Scientist: What is the target, and where is its site?

Colleague: It is a putative redox protein from Bacillota, and the site is a largely helical patch. All structures and binding outcomes here are computed, not measured.

Scientist: The target sequence is: MKANLSWDGKMGFTATGDSGHAIKMDVSAEAGGSDSGVRPLELLLHALGGCSGADVASILRKMQQKVEKFSIELDGTRAEEHPKRITQVHMIFRVAGHDIDPERVRHAVELSLTKYCSVAASLNATITHEVIVE

The starting binder, a nanobody, is: QVKLQQSGGGLVQPGGSLRLSCAASESILRFIFLGWYRQAPGNQRELVATIFSDGIISYADSVKGRFTISRDNAKNTVYLQMNNLEPGDTAVYYCNLDDGYPAVGSEDYWGQGTQVTVSS

In silico complex, binder last:
Amino acid sequence: MKANLSWDGKMGFTATGDSGHAIKMDVSAEAGGSDSGVRPLELLLHALGGCSGADVASILRKMQQKVEKFSIELDGTRAEEHPKRITQVHMIFRVAGHDIDPERVRHAVELSLTKYCSVAASLNATITHEVIVE
Amino acid sequence: QVKLQQSGGGLVQPGGSLRLSCAASESILRFIFLGWYRQAPGNQRELVATIFSDGIISYADSVKGRFTISRDNAKNTVYLQMNNLEPGDTAVYYCNLDDGYPAVGSEDYWGQGTQVTVSS
């Protein structure tokens, strides 16, 4: 897989990948950027939530769960020392719908995070999760 | 490209039994879902039974207690044992193997379909 980044002349980049969809990245004005895009480190959380979320949505459909609402909250803890990498991510999967079985939701999340989520497997961070069925 | 060859099926009287088979051209161990769907004329395809990669099994309510999904990893084959068949089970049955990677372009594979007809 490949990606290309185009510099905006300051600190921002427009990134494209094999999918052909673009993402703008930047930093704050205080840091010398234009505040015109997502922060690079945020993309690791977005990627983790998006990858695992797609898995979970697919798995729950195959478990015949009638999901009406689905959201994921992520909280990344950073190291104190440079390069201040994300060391832990806690994820909250919130699912609501008709006759949702909490054990099936937990099963779907565990399958994704331990076996199928490529982003989770690629991060050097401890990932924890909880499931809330509303 | 994984190819799925189905066998079994046919005409049976109510209360009878049939066993469907679905042989894969590759190892079935790489798939997250191994499952059977069915489609009656004029209806949407519905999921009937699934084996997940960790061995958990799920059935549609309409077939619980009558149908059993199983697999033979050495033969790369998935089975559907159908007991106490009813006229409402009449449909084309499809096996499906799904690798479950939607975030990176998941692939799923379908068998050719097997007619099951339960006479009234």

I number each chain sequentially, without an antibody scheme. Does I56V, in the binder's CDR2 loop, reduce affinity?

Colleague: No, predicted affinity is about the same, and the start remains the running best. Valine is one carbon smaller, but neither design docks reliably enough to compare contacts.

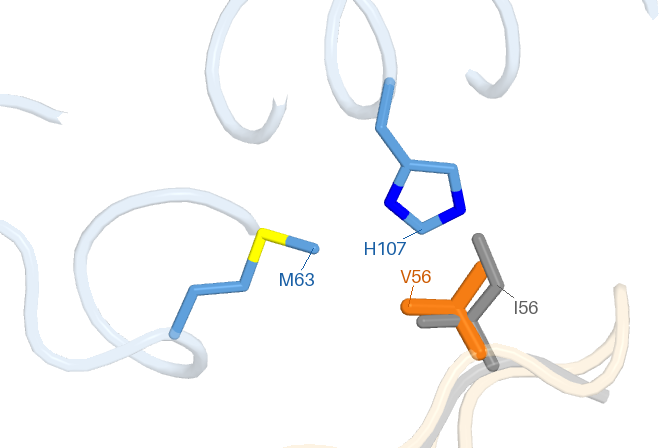
I56V near target M63 and H107, with the old side chain gray, the new one orange and target residues blue. Each close-up shows one of several predicted models, with close polar atoms joined by dashes; a bond that most other predictions lack is treated as absent in the text.

Scientist: Do S53T, D54Y and S58D in CDR2 leave binding intact?

Colleague: No, they impair predicted binding and are dropped. They move a negative charge and add a ring, but without a dependable pose the cause is unclear.

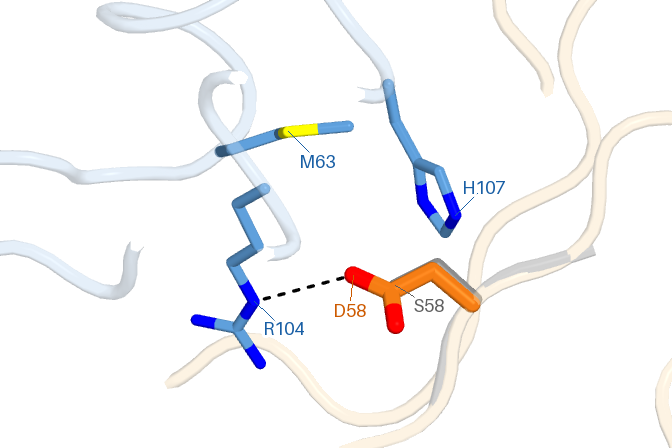
S58D with target M63, R104 and H107, the old binder overlaid on the new pose.

Scientist: Is F33K in CDR1, with F52H, S53E and I56R in CDR2, likely to be harmful?

Colleague: Yes, it is predicted to be, so the start stays. Three hydrophobic side chains become polar or charged, though uncertain docking leaves their roles unknown.

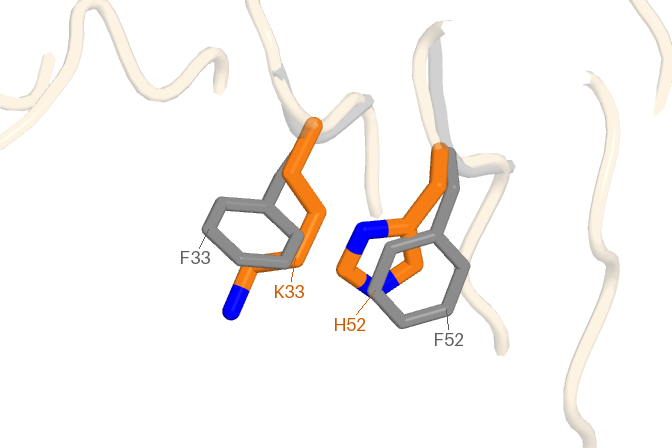
F52H and F33K, the old binder overlaid on the new pose.

Scientist: Does D99E in CDR3 make the association less stable?

Colleague: No, modelled association becomes more stable, and this mutant is now the running best. A credible pose emerges, yet the longer acid makes no lasting target contact, so contacts don't explain the gain.

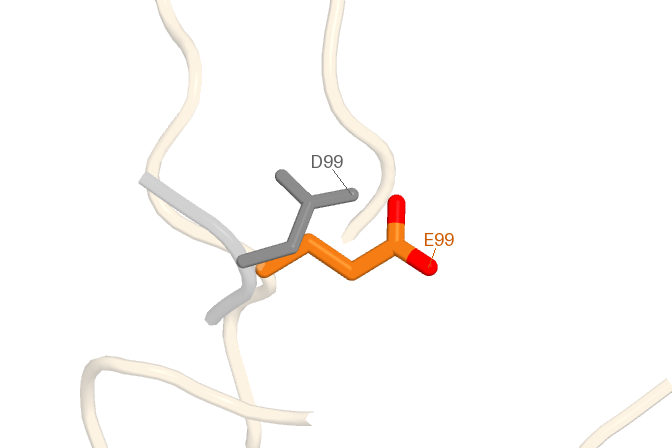
A close-up of D99E.

Scientist: Do F52W and S58D, with D98Q in CDR3, improve affinity?

Colleague: No, predicted affinity drops, and they are discarded. In the running best, binder F52 lies against target I59, K62 and M63, binder S58 hydrogen-bonds to M63's backbone, and binder D98 forms a salt bridge with K62. The mutant has no reliable pose. Neutralizing D98 may contribute, but that replacement isn't isolated.

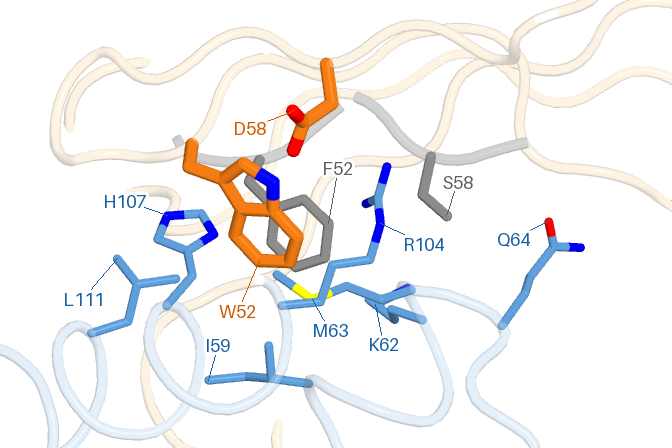
F52W and S58D with target residues including I59, K62 and M63.

Scientist: Does S58L alone reduce affinity?

Colleague: Yes, it reduces predicted affinity and isn't kept. Docking becomes uncertain. Leucine cannot make serine's hydrogen bond to target M63, and its bulk may fit poorly so near the target backbone.

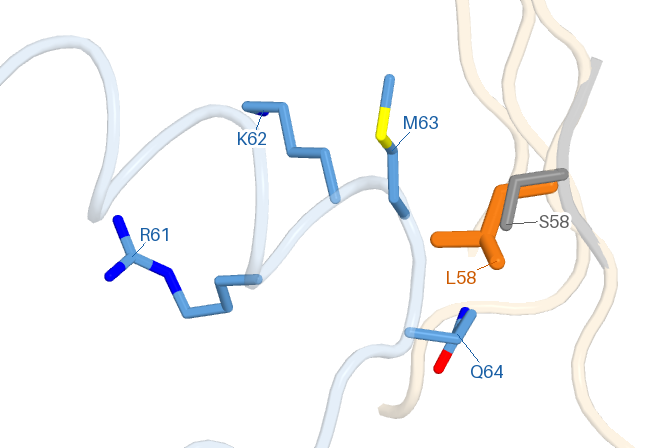
S58L overlaid on the earlier pose, with target R61, K62, M63 and Q64.

Scientist: Do F33Y, F52Y and D98S leave binding intact?

Colleague: No, predicted binding suffers badly, and the running best stands. Both binder phenylalanines touch target I59 and K62. The mutant adds hydroxyls there, removes the acid paired with K62 and loses its defined pose. Either change could be responsible.

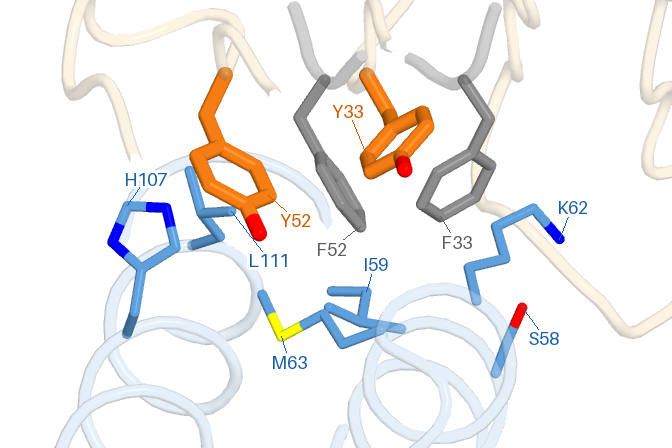
F52Y and F33Y with target residues including I59, K62 and M63.

Scientist: Is I32R in CDR1 likely to harm binding?

Colleague: No, it is predicted to be neutral, and isn't adopted. Arginine rests against target Y116 as isoleucine does, while binder Y101 loses its packing there.

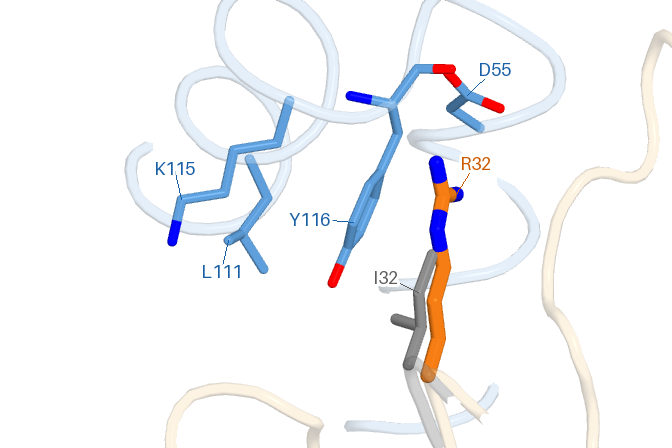
I32R with target D55, L111, K115 and Y116.

Scientist: Does I32R together with S53D destabilize the association?

Colleague: No, modelled association becomes more stable, and both join the running best. Binder D53 keeps serine's hydrogen bond to target Y116, packs against that residue and adds a salt bridge to target K115. Binder R32 now hydrogen-bonds to Y116's backbone. Since I32R alone is neutral, the aspartate seems decisive, perhaps in cooperation with arginine.

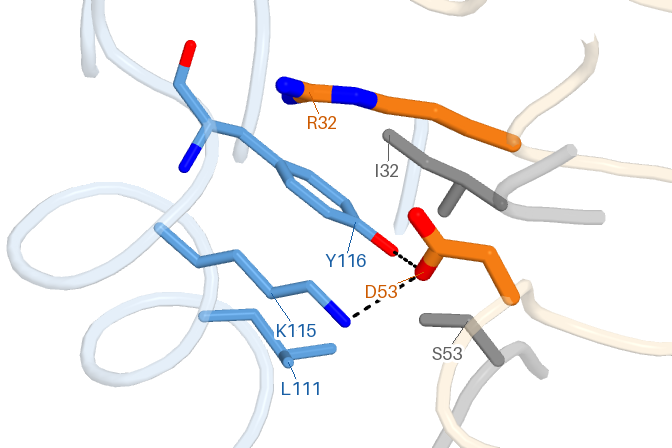
S53D and I32R with target L111, K115 and Y116.

Scientist: Does F52L, with G100L and P102F in CDR3, improve affinity?

Colleague: No, predicted affinity falls sharply, so none is kept. Beforehand, binder F52 meets target I59, K62 and M63, binder G100 grazes target D55, and binder P102 sits against target A54. The mutant cannot be placed reliably. Losing proline's rigidity might disturb CDR3, but the effects aren't separable.

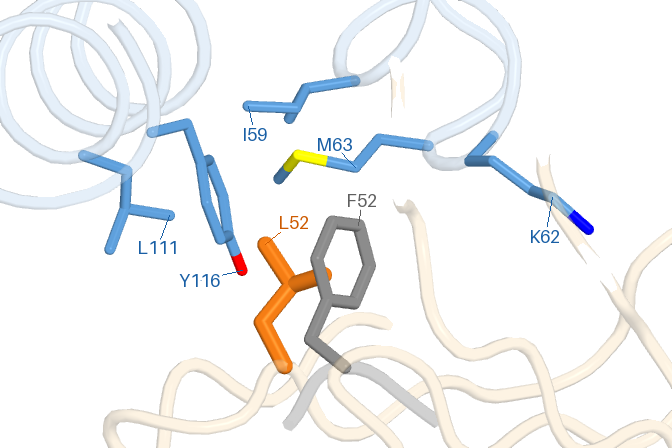
F52L with target I59, K62, M63, L111 and Y116.

Scientist: Do F33E, T50N and Y101H, one in each CDR, reduce affinity?

Colleague: Yes, computed affinity falls, and they are set aside. Binder F33 contacts target I59, K62 and Y116, whereas glutamate retains only K62. Binder N50 only brushes that lysine, and binder L47 and F52 lose their packing against it. This loosening may outweigh new contacts from binder H101 to target Y116 and from binder R32 to target S58, I59 and L111.

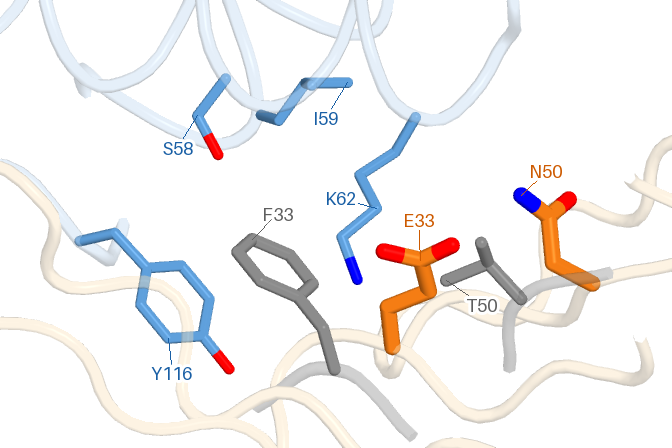
F33E and T50N with target S58, I59, K62 and Y116.

Scientist: Do R32I and D53Y, with A103F in CDR3, leave binding intact?

Colleague: No, they severely impair predicted binding and are rejected. No trustworthy pose remains. The mutant gives up the arginine bonded to target Y116 and the acid paired with target K115, and enlarges an alanine touching target C51. Lost polar contacts and crowding are both plausible causes.

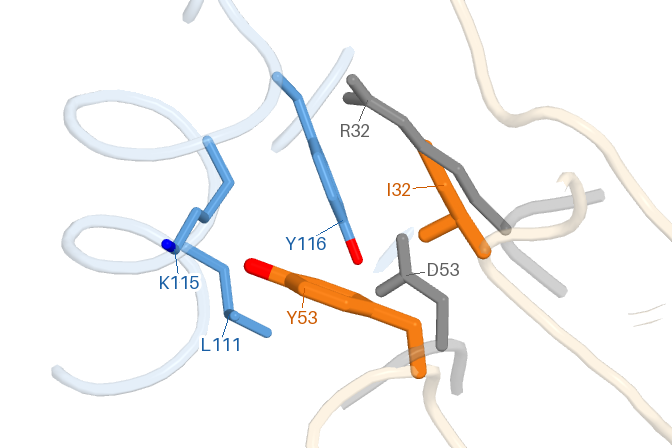
D53Y and R32I with target L111, K115 and Y116.

Scientist: Are R32V, F33L, G100N and Y101F likely to be harmful?

Colleague: Yes, very harmful in the prediction, so the running best holds. Binder G100 and Y101 only skim the target, whereas R32 and F33 both engage target Y116. Valine cannot hydrogen-bond through its side chain, which may matter, but the mutant's pose is too uncertain to tell.

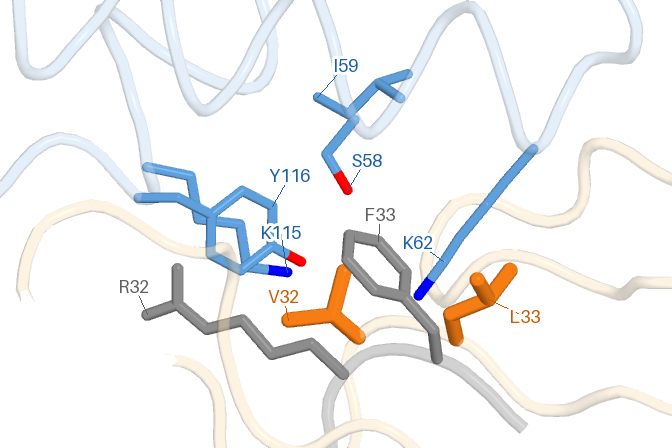
F33L and R32V with target residues including I59, K62 and Y116.

Scientist: Do L29S and F33A in CDR1, with G100L and Y101L, make the association less stable?

Colleague: No, modelled stability rises, and all four enter the running best. Binder A33 touches only target K62, but L100 now reaches target K62 and Y116, and binder Y37 gains a hydrogen bond to K62. Binder S29 and L101 make no persistent contact. Leucine 100 may use room freed by removing the F33 ring, which the earlier G100L mutant retains.

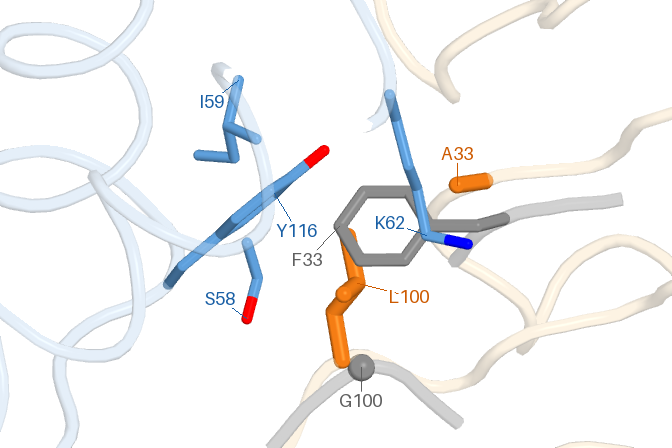
F33A and G100L with target S58, I59, K62 and Y116.

Scientist: Do F52L and S58G, with S106N in CDR3, improve affinity?

Colleague: Yes, predicted affinity improves, making this the running best. Binder L52 keeps only target M63, G58 gives up serine's hydrogen bond, and N106 has no steady contact. However, binder T50 gains packing against M63, and binder I57 gains a backbone hydrogen bond to target R104. Smaller side chains may let CDR2 settle closer.

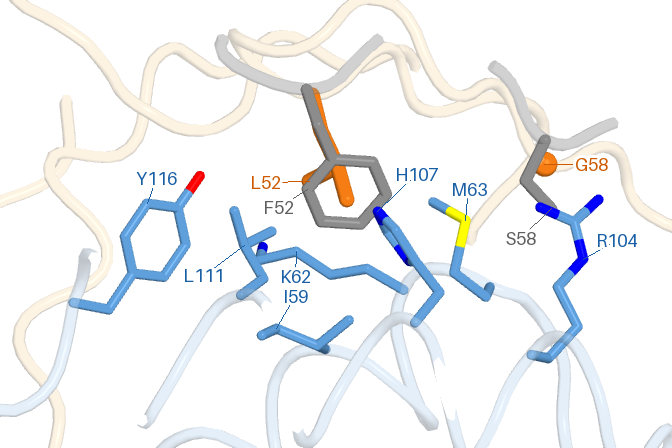
F52L and S58G with target residues including K62, M63 and R104.

Scientist: Do T50Q, L52I, G58I and Y59R, all in CDR2, reduce affinity?

Colleague: Yes, predicted affinity drops steeply, and they aren't kept. Binder Q50 loses threonine's hydrogen bond to the target K62 backbone. Binder residue 52 shifts from target M63 to K62, I58 meets M63, and R59 loses tyrosine's faint contact with target Q64. Binder D54 trades target H107 and L111 for a salt bridge with K115. Added bulk may displace the loop.

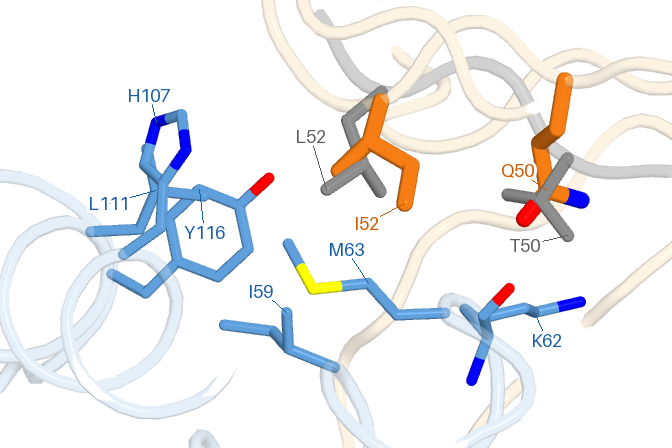
L52I and T50Q with target residues including K62, M63 and H107.

Scientist: Which design is best overall?

Colleague: The one carrying L29S, I32R, F33A, F52L, S53D, S58G, D99E, G100L, Y101L and S106N. Its predicted binding is far better than the start's, with a confidently modelled interface.

Its sequence is: QVKLQQSGGGLVQPGGSLRLSCAASESISRFRALGWYRQAPGNQRELVATILDDGIIGYADSVKGRFTISRDNAKNTVYLQMNNLEPGDTAVYYCNLDELLPAVGNEDYWGQGTQVTVSS

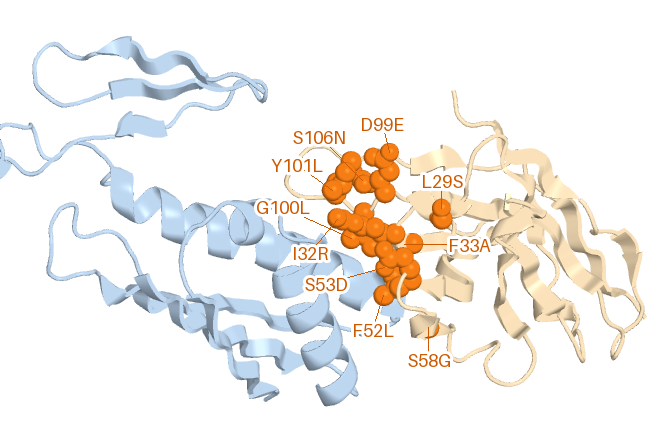
The final complex, with the target pale blue, the binder pale orange and side chains differing from the start as orange spheres.

Scientist: What does this target want from a binder?

Colleague: The predictions favor surrounding target K62, with an acid at binder 98 for its charge and packing from A33, L47, T50 and L100. Target Y116 suits hydrogen-bonding partners, arginine at binder 32 and aspartate at 53, with L100 alongside. Binder T50 and L52 cover target M63, while D54 and I56 engage target H107. Compact binder P102 and A103 meet target A54 and C51.

They favor a small residue at binder 58 and disfavor leucine there. Less certainly, because these replacements come in groups, they disfavor removing the acids at 53 and 98, enlarging 50, or putting aromatic rings at 102 and 103. Context matters: F52L and G100L each appear in both better and much worse mutants, so the predictions support them only with suitable neighbors.